Mutating a nanobody against a bacterial ArsR family transcriptional regulator

Target sequence: MSFSEHAARDQRLVILQALEEDAGYSHNEHVLRSVLRAFGHAVSRDALRSQLAWLAEQGLIELEESSGVQVASLTPRGEDVATGAARVPGVARPRPGG

Starting nanobody: QVQLQESGGGLVQAGGSLRLSCAASERISSFYSIGWYRQAPGKEREFVATIFRRGIIVYADSVKGRFTISRDNAKNTVYLQMNSLKPEDTAVYYCAAAARYDGRRTGYWGQGTQVTVSS

Structure prediction before any mutation:
């Protein structure tokens, strides 16, 4: 597995966990980009949007657009992956104990 | 059940400062997150700032550098220090937390406190 594939799998998990840890299960792309940066992933707007599109295609999030800004909301399947109750190829596994 | 109570809102002139407080009924050190959202009239609720577990802090770009979130675990209280306030910051500010209660992860919201910034 390449470094970029490892990084993508980690970024996807961080996105799902940030949504799962939010009271409303939702964040816009600017917040998610800041979350990724705080966890050591500096990604472009286009790179983030690619990860969000991938997650939406897997049914792990829902995407909508408000005033030109993408907003991601966690689905029940996405919650299961974020917590480790389910696995999806392409998403890193949560570490035991969080 | 987690209960959240905001205080510290009010009317302030542009350029001024306010400090919001959010008192929680449970130990905030065990929360997955605790932070602030806001909603202006006619707009959707928007993220302001949060403290995630392990102390990771994230801000909305619109408030970064002007607002500071902090917590006092001994008082079960989270603060939002708001400096250099602008009319665009006018909104009802909500404290929000994600915590596990009775084995279930649940989101909790306060009733909100009004912040009005006049020019």
């Amino acid at each position: 597995m390449s470094f970029s594939e490892h990084a993508a799998r980690d970024q996807r998990l961080v996105i799902l966990q940030a949504l799962e840890e939010d009271a409303g299960y939702s964040h816009n792309e600017h917040v998610l980009r800041s979350v990724l940066r705080a966890f050591g992933h500096a990604v472009s707007r286009d790179a983030l949007r690619s990860q969000l599109a991938w997650l939406a295609e897997q049914g792990l999030i829902e995407l909508e657009e408000s005033s030109g800004v993408q907003v991601a909301s966690l689905t029940p399947r996405g919650e299961d992956v974020a917590t480790g109750a389910a696995r999806v190829p392409g998403v890193a596994r949560p570490r035991p104990g969080g | 059940q987690v209960q959240l109570q905001e205080s510290g809102g009010g009317l302030v002139q542009a350029g001024g400062s306010l400090r919001l407080s959010c008192a929680a009924s449970e130990r905030i050190s065990s929360f997955y997150s605790i932070g602030w959202y806001r909603q202006a009239p006619g707009k959707e609720r928007e993220f302001v700032a949060t403290i995630f577990r392990r102390g990771i802090i994230v801000y909305a770009d619109s408030v970064k550098g002007r607002f500071t979130i902090s917590r006092d675990n001994a008082k079960n209280t989270v603060y939002l220090q708001m400096n250099s306030l602008k009319p665009e910051d006018t909104a009802v500010y909500y404290c929000a937390a994600a915590a596990r209660y009775d084995g279930r992860r649940t989101g909790y919201w306060g009733q909100g406190t009004q912040v009005t910034v006049s020019s």

The site on the regulator combines an acidic stretch, E20, E21 and D22, with a mostly nonpolar helical face carrying V31, V35 and F39. Numbering is sequential along each chain, not by an antibody scheme, and all mutations are in the binder. Each mutant is made from and compared with the working design, the best so far. Every structure, gain, loss and neutral result here is computed rather than measured.

1. Binder V58 in CDR2 rests against target S34 and V35, while framework A96 grazes target A23. Would the V58F, A96L mutant bind more weakly or more strongly? Prediction: Much more weakly. No reliable pose emerges. Phenylalanine may crowd the helix, though A96L could also contribute.

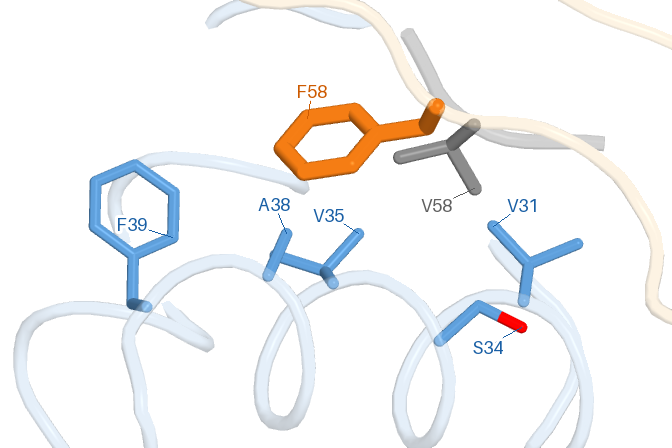
V58F, with the old side chain gray, the new one orange, and target V31, S34, V35, A38 and F39 blue. Dashes in these pictures mark polar contacts in a single prediction; a bond that most other predictions lack is treated as absent in the text.

2. V58L changes the same contact with target S34 and V35, and G107K replaces a CDR3 glycine that skims target A23. Do they improve binding? Prediction: No, they worsen it. The binder's placement is uncertain, and either larger residue might lack room.

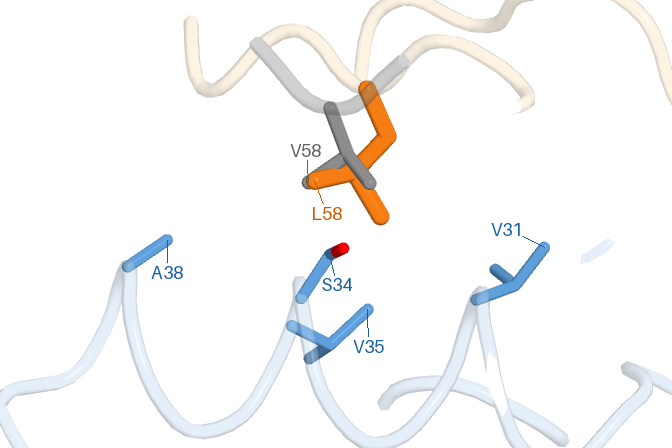
V58L beside target V31, S34, V35 and A38.

3. Binder S33 in CDR1 hydrogen-bonds to the target's E21 backbone, F52 in CDR2 lies against target E21 and V35, and A96 brushes target A23. Do S33H, F52N and A96Y reduce affinity? Prediction: Yes, greatly. No dependable complex results. Losing the serine's bond or the aromatic packing are plausible causes.

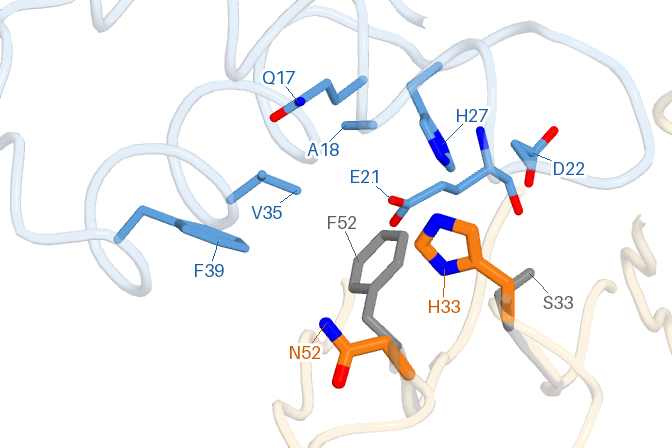
S33H and F52N laid onto the earlier design's pose, near target A18, E21, H27 and V35.

4. In CDR2, R54 grazes target G98, V58 meets target S34 and V35, and Y59 skims that serine. How do R54E, V58L and Y59S affect the favourability of binding? Prediction: It goes down. The pose is unresolved. V58L is again a suspect, as is adding negative charge near an acidic site.

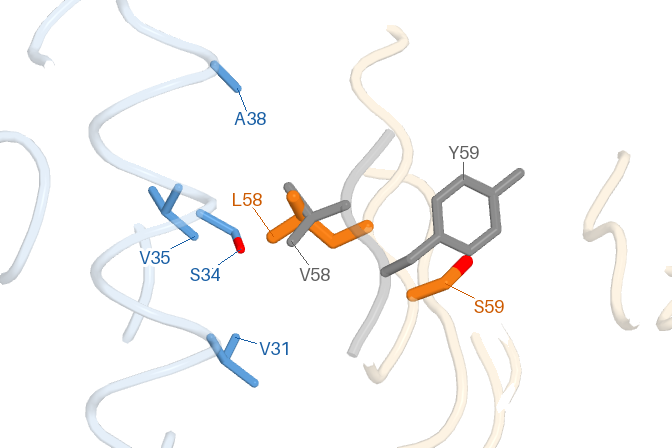
V58L and Y59S with target V31, S34, V35 and A38.

5. Binder Y32 in CDR1 leans on target E21, while Y101 in CDR3 has no steady contact. With Y32L and Y101R, does the binder become less sticky? Prediction: No, stickier, and this becomes the working design. L32 keeps the contact. The salt bridge to target E20 passes from binder R105 to R100, R105 gains target A23, and binder R53 eases off E21. Leucine may fit better, or the added positive charge may suit the acidic patch.

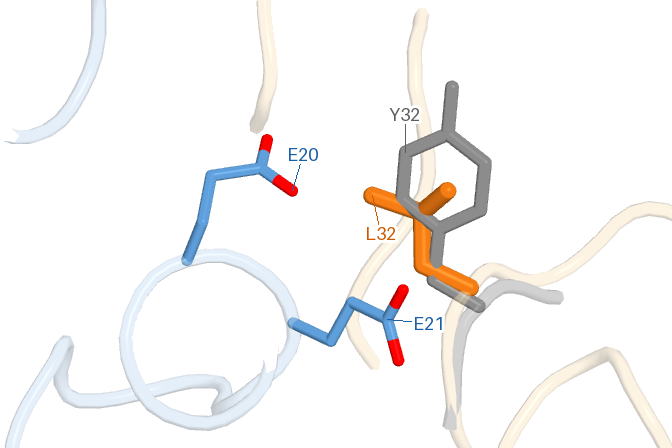
Y32L beside target E20 and E21.

6. Binder R54 sits near the like-charged target R95, and A98 in CDR3 lightly touches target E21, D22 and A23. R105, also in CDR3, hydrogen-bonds to the target backbone at E20 and D22 and presses against E20, A23 and Y25. Would R54K, A98L and R105N leave binding unaffected? Prediction: No, it would drop sharply. There is no trustworthy pose, but asparagine is probably too short to replace the arginine's network.

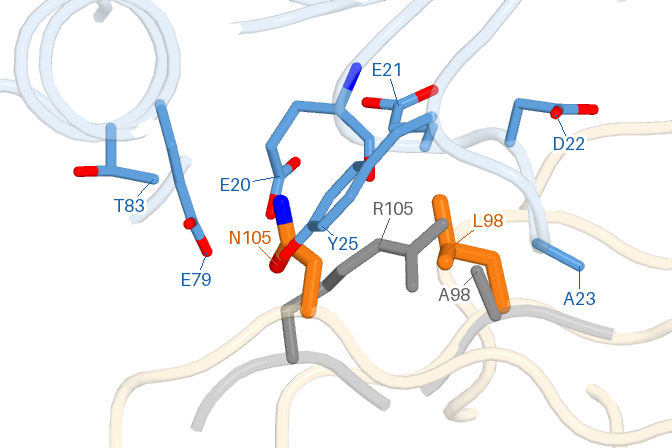
R105N and A98L laid onto the earlier design's pose, near target E20 to A23 and Y25.

7. R105Y alone replaces the arginine bonded to the target's E20 and D22 backbone. Would binding be weaker or stronger? Prediction: Far weaker. The binder finds no convincing placement. This isolates R105 and suggests that an aromatic ring cannot replace its charge and multiple hydrogen-bond donors.

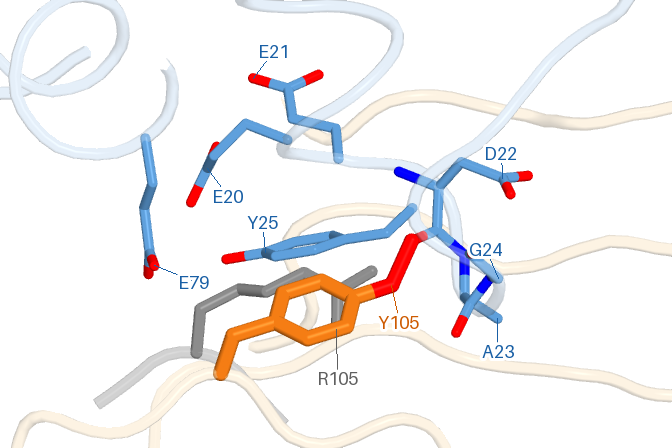
R105Y with target E20, D22, A23 and Y25.

8. Binder S33 bonds to the target's E21 backbone, and I56 in CDR2 rests on target F39. Do S33R and I56W make the binder stick better? Prediction: No, much worse. New contacts cannot be assigned reliably. Both mutations add bulk where the fit may already be close.

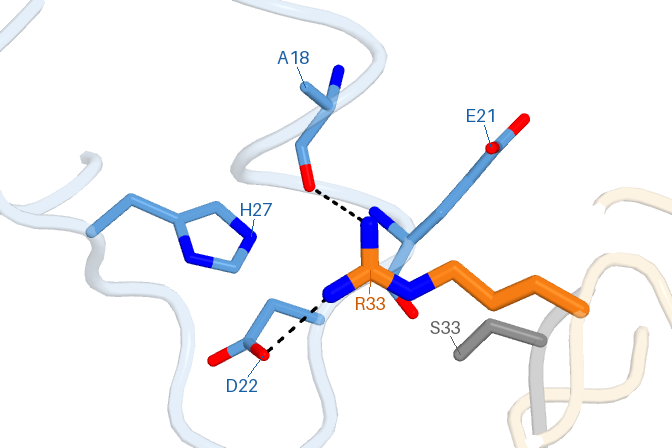
S33R among target A18, E21, D22 and H27.

9. Binder V58 still lies against target S34 and V35. Does V58W alone reduce affinity? Prediction: Yes, severely. No clear binding geometry emerges. Together with the phenylalanine and leucine mutants, this suggests that the helix leaves little room beyond a valine.

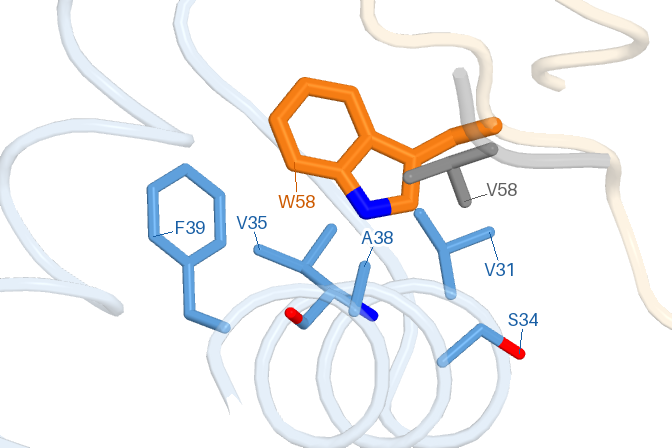
V58W facing target V31, S34, V35, A38 and F39.

10. Binder L32 contacts target E21, and R54 lies near target R95. How do L32I and R54T affect the favourability of binding? Prediction: It falls. I32 still meets E21, T54 has no stable partner, and binder F52 loses target A18. Isoleucine's branching near the backbone may disturb neighbouring packing, outweighing any relief of charge repulsion, although threonine could share the blame.

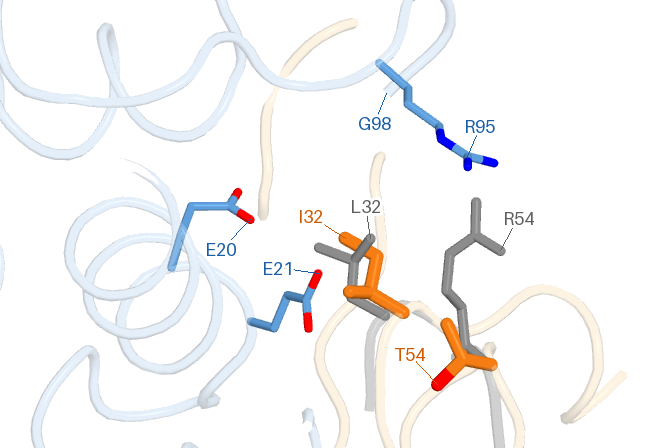
L32I and R54T with target E20, E21, R95 and G98.

11. Binder S29 in CDR1 makes no lasting target contact. With S29V, does the binder become less sticky? Prediction: No, about equally sticky, and the mutation is not kept. Binder R53 regains packing against target E21, but V29 stays out of contact, which probably explains the tolerance.

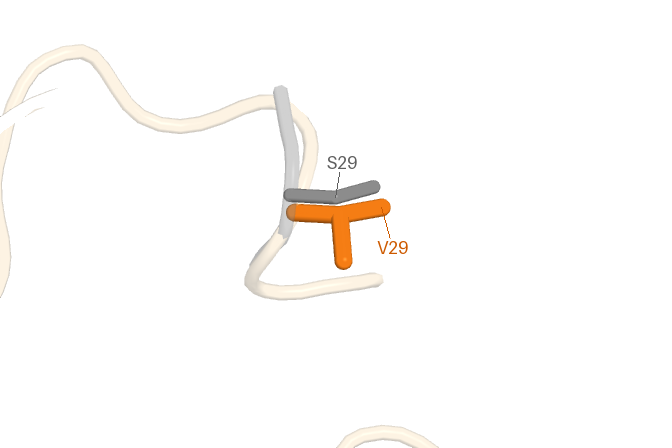
S29V, with no target residue close enough to be drawn.

12. Binder Y108 in CDR3 only brushes target A23. Is it true that Y108I would leave binding unaffected? Prediction: Yes, essentially, so the working design stands. Isoleucine makes the same glancing contact, suggesting that the ring adds little.

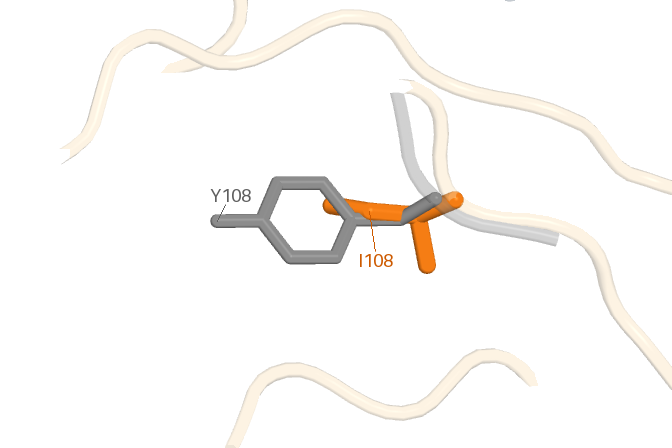
Y108I, with no target residue within drawing range.

13. Binder R100 in CDR3 forms a salt bridge with target E20. Would R100H bind more weakly or more strongly? Prediction: Probably neither, and R100 stays. Histidine only grazes E20, so the bridge seems dispensable. Exposed charge pairs often gain little over their interactions with water.

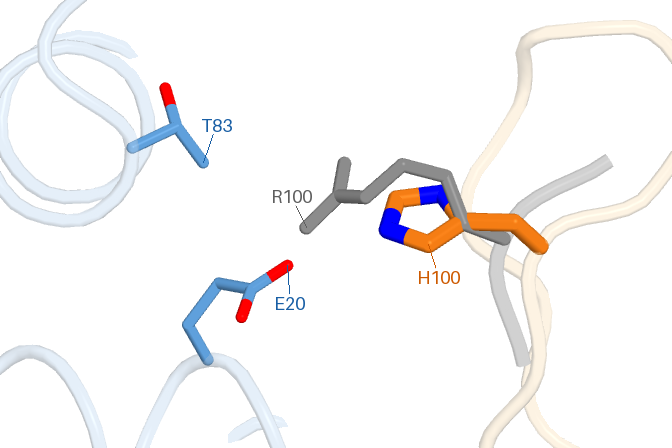
R100H near target E20 and T83.

14. Binder L32 rests on target E21, R53 in CDR2 skims target E21 and G98, and G107 grazes target A23. Do L32D, R53G and G107K improve binding? Prediction: No, they make it far worse. The complex cannot be modelled with confidence. Aspartate may repel the target's glutamates, glycine may loosen CDR2, and lysine may crowd the target loop.

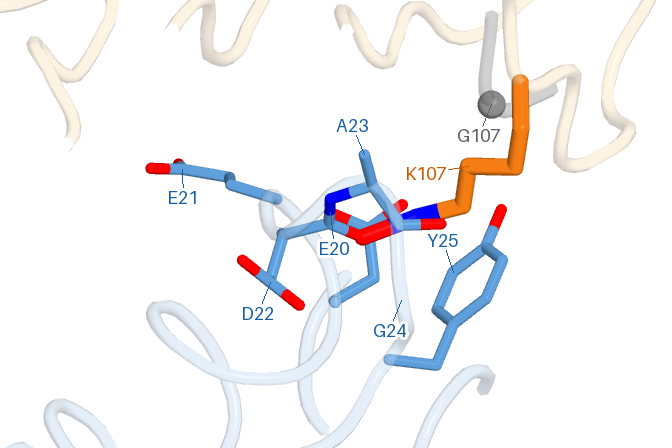
G107K beside the target stretch from E20 to Y25.

15. Binder L32 touches target E21, while R105 holds the target's E20 and D22 backbone and lies along A23 and Y25. Do L32M and R105I reduce affinity? Prediction: Yes, by a wide margin. No credible pose appears. An isoleucine side chain cannot donate hydrogen bonds, so a lost R105 network is again the likely cause; methionine's effect is unknown.

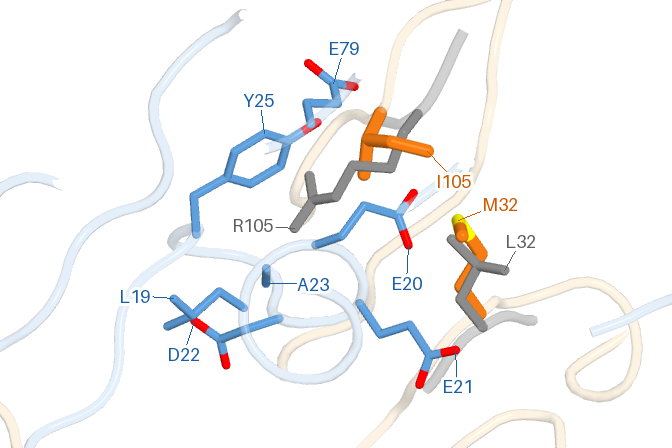
R105I and L32M with target E20 to A23 and Y25.

16. Binder F52 contacts target A18, E21 and V35, R54 is near target R95, and R104 in CDR3 has no regular partner. How do F52Y, R54S and R104I affect the favourability of binding? Prediction: It goes up, and all three enter the working design. Y52 keeps A18 and E21 but leaves V35, S54 brushes target F39, and I104 has no steady contact. A hydroxyl may suit this partly polar spot, and serine may relieve repulsion, though removing R54 was not enough in mutant 10. No single mutation can be credited.

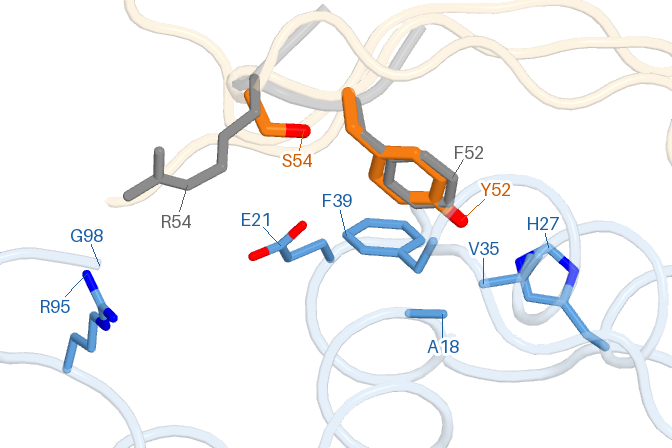
F52Y and R54S with target A18, E21, V35, F39 and R95.

17. Binder L32 meets target E21, Y52 meets target A18 and E21, and R101 has no persistent contact. With L32R, Y52F and R101Y, does the binder become less sticky? Prediction: Yes, less sticky. Yet R32 keeps E21 and bridges to target E20, F52 regains target V35, binder R100 bridges to target E79, and binder R105 settles against E20. These added contacts do not explain the loss.

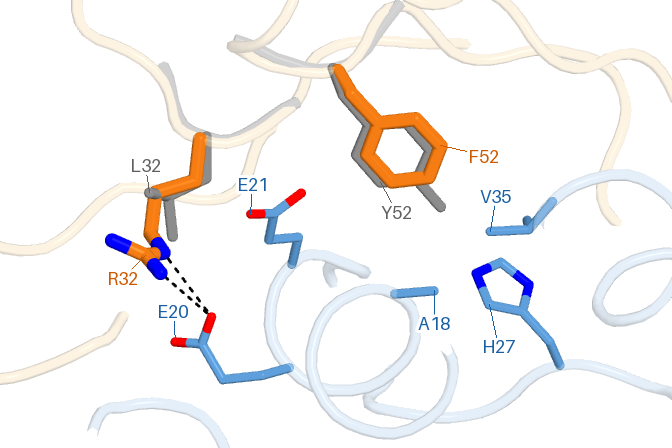
Y52F and L32R with target A18, E20, E21, H27 and V35.

18. Binder L32 lies against target E21. Would L32N alone leave binding unaffected? Prediction: No, it would drop. N32 still touches E21 and binder R105 gains packing against target E20, but binder Y52 loses target A18 and framework K64 loses its hydrogen bond to target S34. Since the two side chains are similar in size, leucine's nonpolar surface probably helps seat the binder.

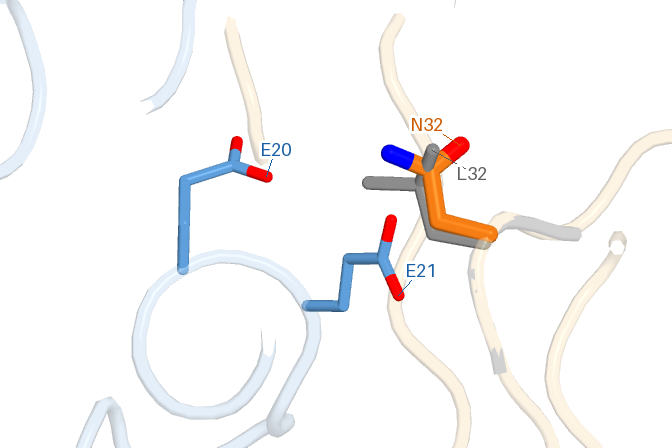
L32N beside target E20 and E21.

19. Binder A98 makes only light contact with target E21, D22 and A23. Would A98V bind more weakly or more strongly? Prediction: More strongly, and it joins the working design. V98 now sits against E21 and A23. Binder Y52 gains a hydrogen bond to the target's A18 backbone, framework D61 meets target H30, and binder R105 trades target A23 for a salt bridge with E20. Valine probably fills a small gap. Leucine here was tried only alongside R54K and R105N, so the size limit is uncertain.

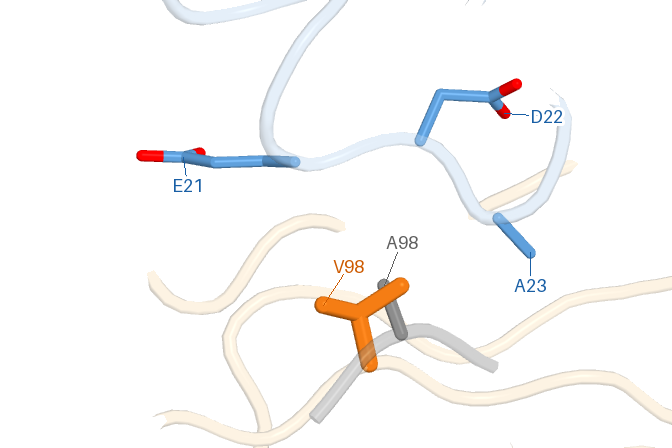
A98V beside target E21, D22 and A23.

The best design carries Y32L, F52Y, R54S, A98V, Y101R and R104I. It is predicted to bind far better than the starting nanobody, with moderate confidence in the modelled interface.

Final sequence: QVQLQESGGGLVQAGGSLRLSCAASERISSFLSIGWYRQAPGKEREFVATIYRSGIIVYADSVKGRFTISRDNAKNTVYLQMNSLKPEDTAVYYCAAVARRDGIRTGYWGQGTQVTVSS

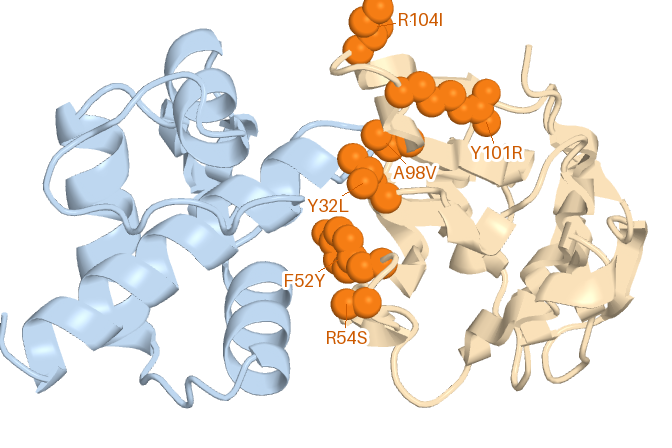
The final complex, with the target pale blue, the binder pale orange and side chains that differ from the start as orange spheres.

Around the target's acidic stretch, the predictions favour backbone hydrogen bonds combined with close nonpolar packing. Binder position 105 calls for arginine, which engages target E20, D22 and Y25. Leucine at 32 and valine at 98 rest against target E21, while serine at 33 bonds to its backbone. Tyrosine at 52 bonds to the target's A18 backbone and to H27, though support for both 33 and 52 comes from combined mutations.

On the target's helical face, the predictions favour compact aliphatic residues: binder V58 against V31 and V35, and binder I56 against A38 and F39. Framework Y37, F47 and W109 also line the interface but are untested. The models argue against replacing R105, enlarging V58 or making position 32 polar, and more tentatively against bulk at 33, 56, 96 or 107. Binder positions 29, 100 and 108 tolerate the mutations tried, and extra salt bridges alone are no assurance of better predicted binding.